The starting design was a 64-residue minibinder that laid two helices against a helical surface of its target, a peptidylprolyl isomerase from Amniota. All complexes described here were modelled, and all binding outcomes were predicted from them rather than measured.

Target sequence: MQAVIQYGKIVSWLEMEYGLSEKESKASESFLLAAFLNLAMCYLKLREYTKAVECCDKALGLDSANEKGLYRRGEAHLLMNEFESAKGDFEKVLEVNPQNKAARLQISMCQKKAREHNERDRRVYANMFQKFAEQDAKEEASKAMGKKTLEGVTNEKGTKNQAMEEEKPEGHV

Starting binder sequence: SKEELIKAGELLIEPNEVLKEIVEEDLEDDDISEDDVAYIRWLIDFLDEQNEQIRKIIEELESQ

Backbone model:
């Protein structure tokens, strides 16, 4: 927590630097890279996964093939259940370092969790679609009953059952 | 300026050491797996390498 504040101050200071020599620019980039990678680690421990991804993105902007930055971003995405993004980042880790066993294990974990998550989502969506089908059937029954009443009641006036039937609830659910 | 960069590098050392201590505390968990131990040691080595690299960069800046 205090480390996050310290890293944040250093990053703000370094990003405000202008007119640096080539040697100074390389040193600044190295310090920024270290700060962003470690901020990402801090945010993962704090369970602030979106902020961890942002820090990884900034680190990868400085070094697009940084093994630690790719691995950290993959971890953050996995913890957010963004399995395709996480798998993509771990695959990039293997492009940089084919011997990273941790990245291979994380790819397997992404596939396992994606399967488990999809099975849960299928149950939720099936229940939702069943409830929609039940509502549609009730609405069709009510509409058919209202049509029968309207057709059978030619002596009633002014009642416009059709006005309440044809709304499109696109902003609904 | 060079002096500001040297100061920024020096300011990174302490929070890196604090973060290493926090990560090292995770090794004291009795339920920790061997895969988690390997991951934590990877993090510790990474933080030590960062501070070593930061110190080298500071020395190079001071020698200009």
């Amino acid at each position: 927590m205090q480390a996050v504040i310290q890293y944040g101050k250093i990053v703000s200071w370094l990003e405000m630097e202008y007119g640096l020599s080539e040697k100074e620019s390389k040193a600044s980039e190295s310090f920024l890279l270290a700060a962003f990678l470690n901020l990402a680690m801090c945010y993962l421990k704090l369970r602030e996964y979106t902020k961890a991804v942002e820090c990884c993105d900034k680190a990868l902007g400085l070094d697009s093939a940084n093994e630690k930055g790719l691995y950290r971003r993959g971890e953050a995405h996995l913890l957010m259940n963004e399995f395709e993004s996480a798998k993509g980042d771990f695959e990039k880790v293997l492009e940089v370092n084919p011997q990273n066993k941790a990245a291979r294990l994380q790819i397997s974990m992404c596939q396992k969790k994606a399967r488990e998550h999809n099975e849960r989502d299928r149950r939720v969506y099936a229940n939702m679609f069943q409830k929609f089908a039940e509502q549609d059937a009730k609405e069709e029954a009510s509409k058919a009953m209202g049509k029968k009443t309207l057709e059978g009641v030619t002596n009633e006036k002014g009642t416009k059952n059709q006005a309440m039937e044809e709304e499109k609830p696109e902003g609904h659910v | 300026s060079k002096e500001e960069l040297i100061k920024a590098g020096e300011l990174l050392i302490e929070p890196n050491e604090v973060l290493k201590e926090i990560v090292e505390e995770d090794l004291e968990d009795d339920d920790i797996s061997e895969d988690d131990v390997a991951y934590i040691r990877w993090l510790i080595d990474f933080l030590d390498e960062q501070n070593e690299q930061i110190r080298k960069i500071i020395e190079e800046l001071e020698s200009q």

Along the binder's first helix, A8, L11, L12 and P15 covered a largely nonpolar patch including target Y7, I10, W13, L14 and F31. Binder N16 hydrogen-bonded to target Y7 and N38, and binder D26 paired with target K45. The second helix ran back from target Y71 and K68, past M41 and N38, to F31 and A27. Every mutation was made in the binder, on the best design so far, called the parent sequence.

## Design 1: L12E/L19Q/V23P

L12E/L19Q/V23P seemed to diminish predicted affinity and was discarded. Binder E12 found a hydrogen bond to the backbone of target A35, but placed a charge in nonpolar surroundings and lost target F31. Binder Q19 retained only target M41, and the salt bridge to target K45 disappeared, possibly because proline distorted the helix. Any of these changes could have been responsible.

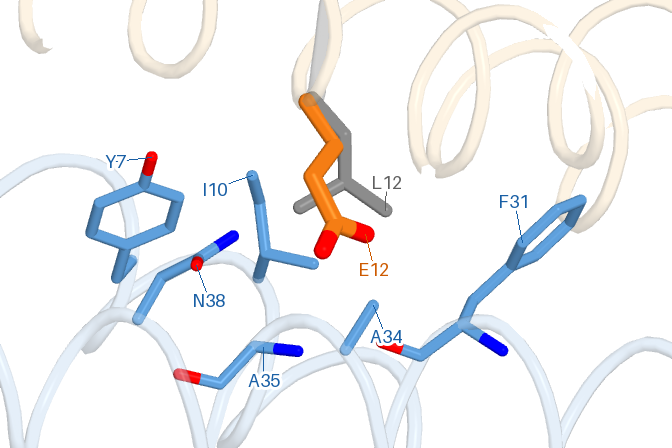
L12E near target Y7, I10, F31 and A35, with the old side chain gray, the new one orange and target residues blue. The close-ups each come from a single predicted structure, whose polar contacts are dashed; the description keeps to bonds found in a majority of the models.

## Design 2: E52V

For E52V, predicted binding was essentially unchanged relative to the parent sequence, which was retained. Neither glutamate nor valine made lasting contact with the target from this second-helix position.

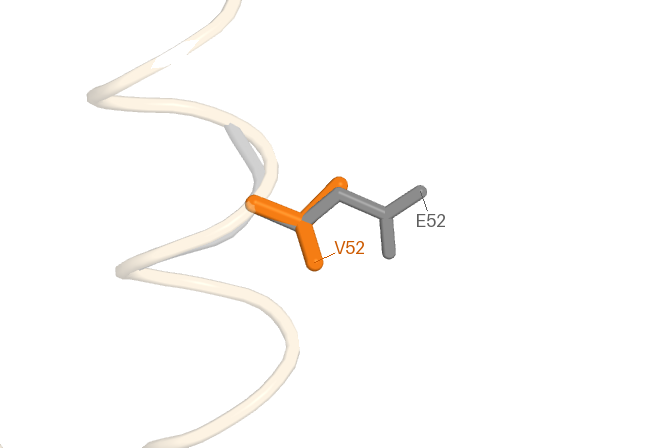
E52V, with no target residue close enough to be drawn.

## Design 3: A8L/Y39W/Q50V

Introducing A8L/Y39W/Q50V into the binder greatly decreased its predicted affinity, and the design was dropped. No reliable binding arrangement emerged. Previously, binder A8 had rested against target L14, while binder Y39 and Q50 had hydrogen-bonded to target E75 and N38, respectively. Crowding by leucine, or removal of the hydroxyl or amide, might have explained the decline.

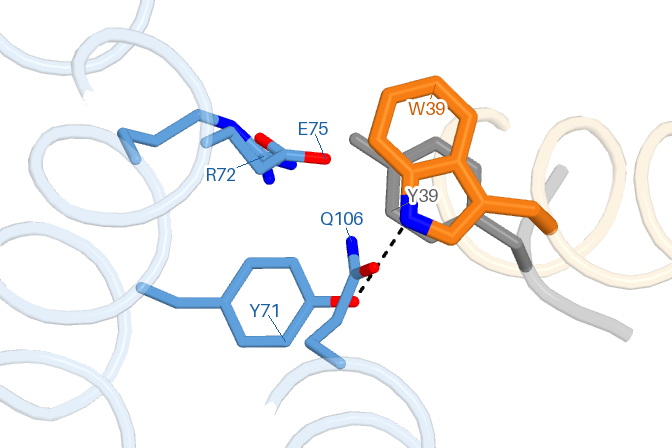
Y39W beside target Y71, R72 and E75.

## Design 4: K2N/L5H/I57S

K2N/L5H/I57S appeared to lower computed affinity and was not kept. Binder N2 preserved its backbone hydrogen bond to target E24, and binder H5 bonded to target E17 and E24. However, binder S1 lost its bond to target E17, and the small, polar S57 no longer reached target A27. The new bonds may not have offset the reduced nonpolar packing.

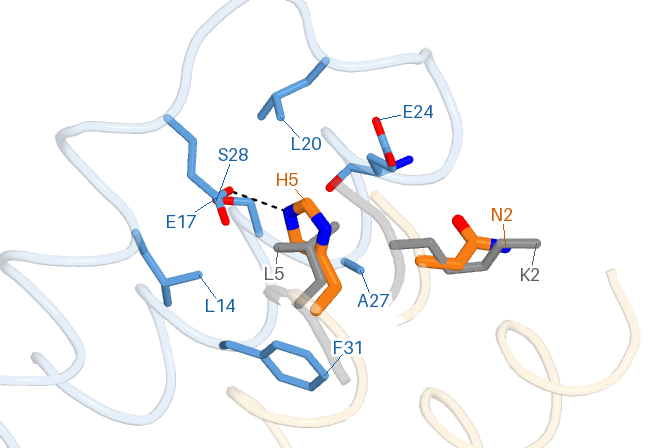
L5H and K2N near target E17, E24 and S28.

## Design 5: G9I/L12M/P15G

With G9I/L12M/P15G, predicted binding was far weaker than for the parent sequence, which remained in place. The binder could not be positioned with confidence. Isoleucine might have crowded target F31, methionine might have fitted the leucine's site poorly, and glycine removed the ring that had lain against target A3, Q6 and Y7.

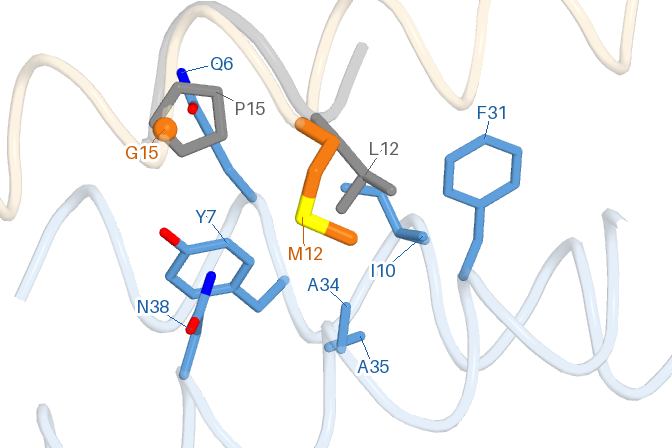
L12M and P15G near target Q6, Y7, I10 and F31.

## Design 6: A8K

Introducing A8K left predicted affinity about the same, and it was not adopted. Position 8 exchanged contact with target L14 for target W13, which binder K7 relinquished. One lysine's aliphatic stem apparently stood in for another's against the aromatic ring.

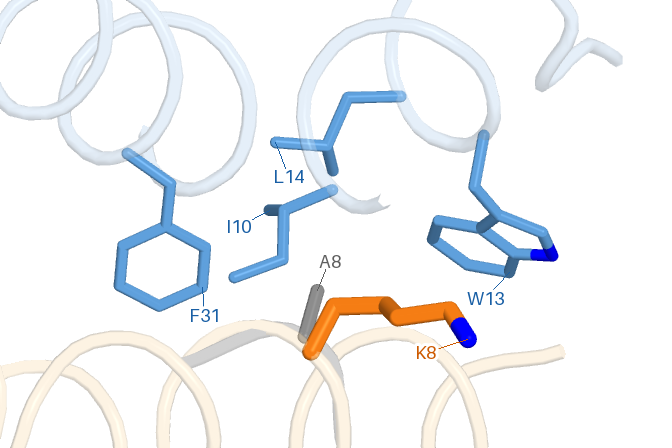
A8K beside target I10, W13 and L14.

## Design 7: L5H/P15T/I57V

L5H/P15T/I57V seemed to diminish modelled affinity and was set aside. Histidine again bonded to target E17 and E24, while binder S1, K7 and A8 lost contacts. Binder T15 kept proline's packing but not its backbone hydrogen bond to target Y7, and binder V57 still met target A27 and F31. L5H, shared with design 4, was a plausible cause but had not been isolated.

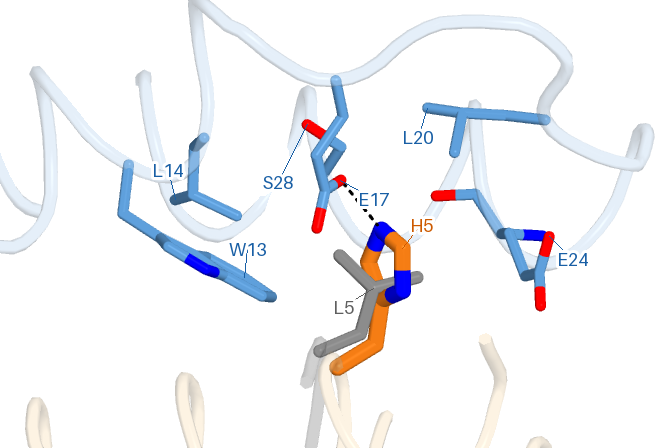
L5H among target L14, E17, E24 and S28.

## Design 8: L12W/E14Y/Y39N

For L12W/E14Y/Y39N, the prediction was much weaker binding, so the parent sequence stood. No dependable complex was obtained. Tryptophan may have been too bulky for the space between target Y7, I10 and F31, while asparagine removed the ring that had covered target Y71. Binder E14 had only grazed target Q6.

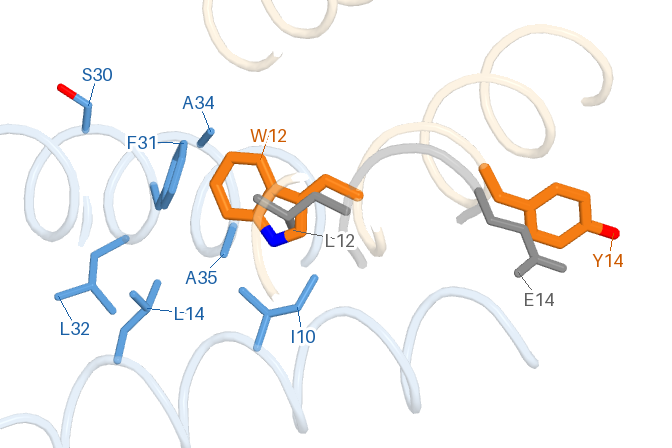
L12W and E14Y with target I10, F31, A34 and A35.

## Design 9: Q50H

Introducing Q50H sharply decreased predicted affinity, and it was rejected. Like glutamine, histidine lay against target A34 and hydrogen-bonded to target N38; only the distant bond between binder S1 and target E17 vanished. The contacts did not explain so large a loss, although a rigid ring may have suited this site less well than a flexible amide.

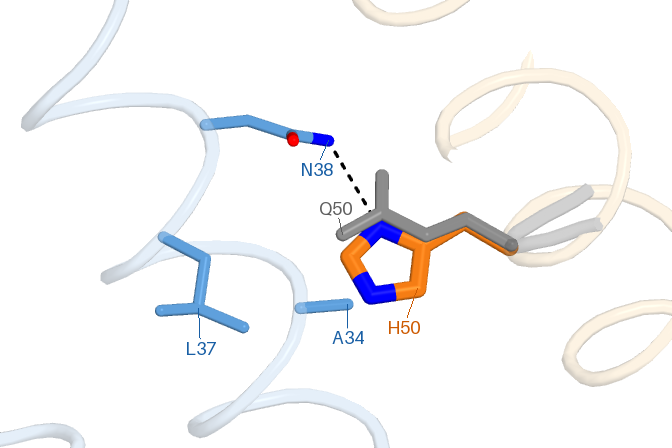
Q50H beside target A34, L37 and N38.

## Design 10: Q64D

Q64D seemed to leave computed affinity intact and was not carried forward. The terminal aspartate formed a salt bridge with target K23, while packing against target A3 and Y71 lapsed elsewhere. An ion pair at a presumably exposed, mobile chain end may have been worth little.

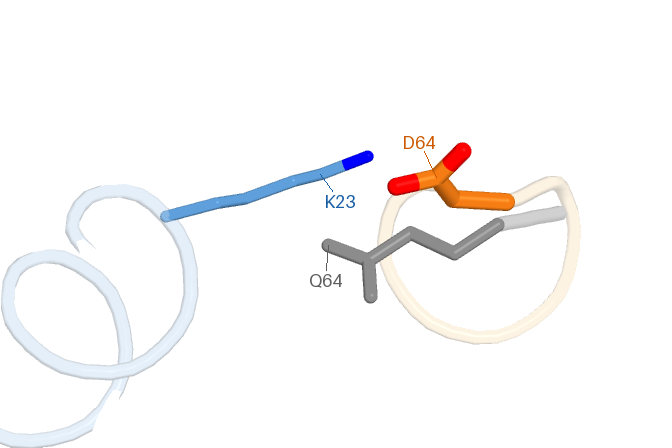
Q64D beside target K23.

## Design 11: L5V/D30P/L43D

With L5V/D30P/L43D, predicted binding improved, and this design became the parent sequence. Binder V5 traded the polar target residues E24 and S28 for the nonpolar L20, A27 and F31. Binder D43 stayed against target M41 and added salt bridges to target K68 and R72, while binder P30 sat in a loop without steady target contact. Charge complementarity and hydrophobic packing were both plausible contributors, but their effects were not separated.

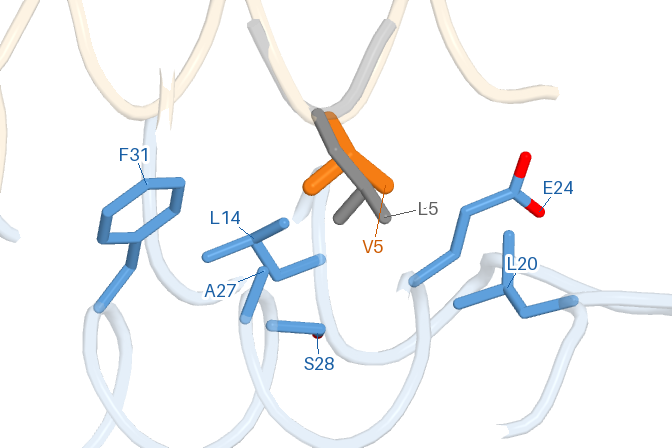
L5V among target L20, E24, A27, S28 and F31.

## Design 12: V5L/P15T/D26E

Introducing V5L/P15T/D26E left predicted affinity roughly unchanged, and the parent sequence was kept. Leucine returned to target E24 and S28, threonine again lacked the backbone bond to target Y7, and glutamate preserved the salt bridge to target K45. Tolerance of the reversal suggested that valine alone had not driven the preceding gain, although the accompanying mutations could have compensated.

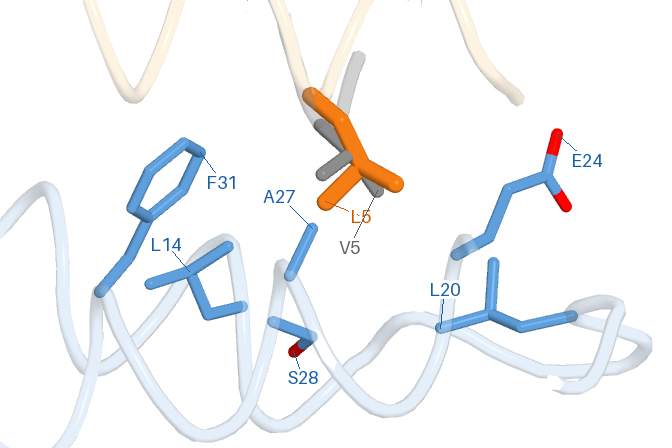
V5L among target L20, E24, S28 and F31.

## Design 13: I22E

I22E seemed to enhance predicted affinity and entered the parent sequence. Isoleucine had rested against target K45, whereas glutamate only brushed it, so direct contacts did not account for the gain. Longer-range attraction to the lysine, or better solvation at this position, may have helped.

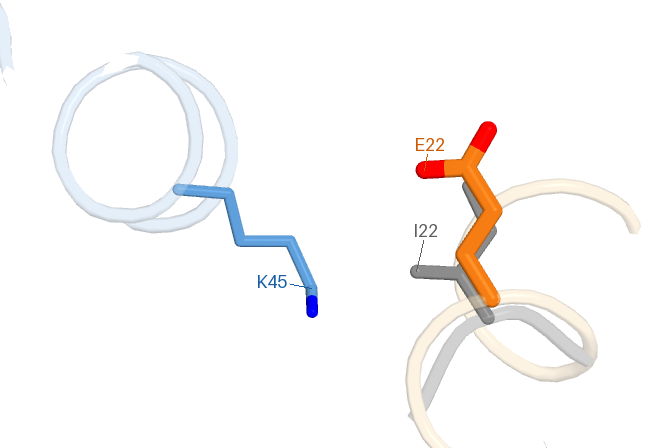
I22E beside target K45.

## Design 14: L19V

For L19V, computed binding was comparable to that of the parent sequence, which was retained. Valine gave up target N38, M41 and C42 but met target Y7, and binder P15 regained target A3. The redistributed packing may have balanced out.

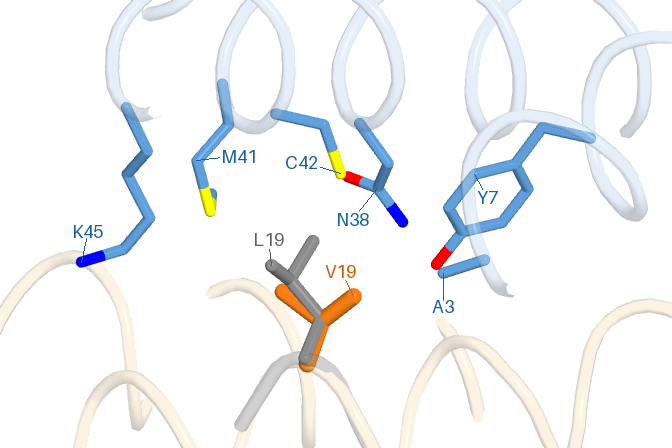
L19V near target Y7, N38, M41 and C42.

## Design 15: V5F/V23D/L61I

Introducing V5F/V23D/L61I decreased predicted affinity, and the design was dropped. Binder F5 reached target W13 and L14, and binder D23 and E22 both paired with target K45. However, position 5 lost target A27 and F31, binder S1, K2 and E4 lost contacts, and binder I61 scarcely reached target A27. Disturbance around the binder's termini may have outweighed the added salt bridges.

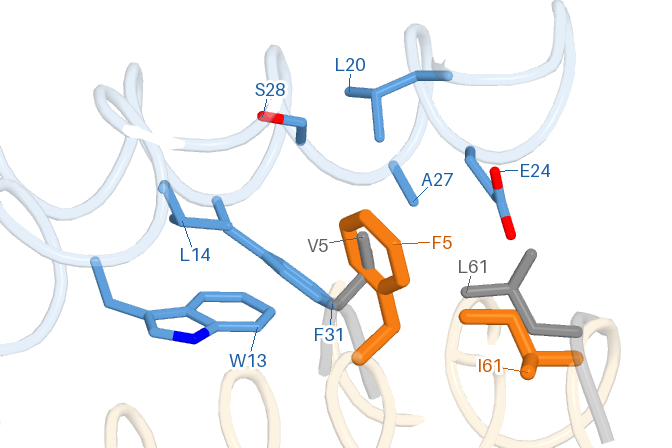
V5F and L61I near target W13, L14, E24 and A27.

## Design 16: E14Q/V23N/F46G

E14Q/V23N/F46G appeared to enhance modelled affinity, giving a new parent sequence. Binder Q14 and N23 turned glancing contacts into hydrogen bonds with target Q6 and K45, respectively. Glycine surrendered phenylalanine's packing against target L37 and K68. Binder W42 gained a backbone hydrogen bond to target K68, while binder D43 lost its salt bridge to that lysine and binder D35 lost contact with target L105. The new hydrogen bonds may have outweighed these losses, but no single mutation could be credited.

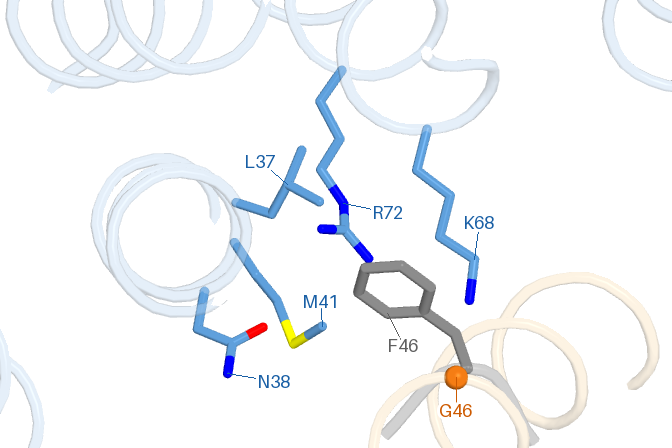
F46G near target L37, M41 and K68.

## Design 17: E17L

With E17L, predicted binding stayed level with the parent sequence, and the mutation was not adopted. Neither side chain engaged the target steadily. The bond between binder Q14 and target Q6 disappeared without evident cost, suggesting that it was dispensable.

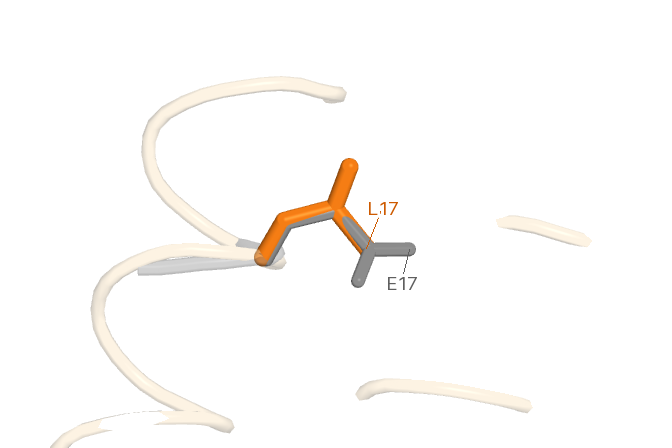
E17L, with no target residue near enough to be shown.

## The final design and the target's preferences

The best sequence overall was design 16, which carried L5V/E14Q/I22E/V23N/D30P/L43D/F46G. It was predicted to bind far better than the starting design, with a confidently modelled interface.

Final binder sequence: SKEEVIKAGELLIQPNEVLKEENEEDLEDPDISEDDVAYIRWDIDGLDEQNEQIRKIIEELESQ

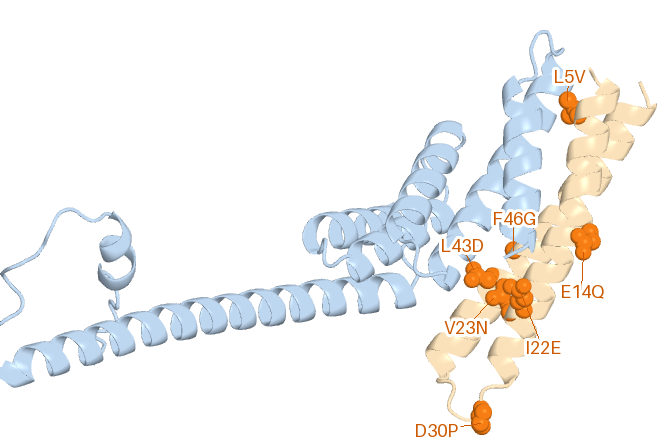
The final complex, with the target pale blue, the binder pale orange and side chains differing from the start as orange spheres.

The predictions favored moderately sized nonpolar side chains over target Y7, I10, W13, A27 and F31, supplied by binder positions 5, 11, 12, 15, 54 and 57. Valine or leucine served at binder positions 5 and 19. At the centre, the amides of binder N16 and Q50 hydrogen-bonded to target N38, and glutamine was strongly preferred to histidine at position 50. Aromatic binder Y39 and W42 covered target Y71.

Near the target's basic residues, the favored designs carried acidic or polar groups: binder E22, N23 and D26 around target K45, and binder D43 beside target R72. The phenylalanine at binder position 46 was not required, and single mutations at positions 8, 17, 52 and 64 made little difference.

The predictions argued most directly against Q50H. Less certainly, because these mutations came in combinations, they disfavored histidine or phenylalanine at binder position 5, proline at position 23, serine at position 57, and replacement of L12 or Y39. An added hydrogen bond or salt bridge did not reliably improve predicted binding, particularly when existing packing was lost alongside it.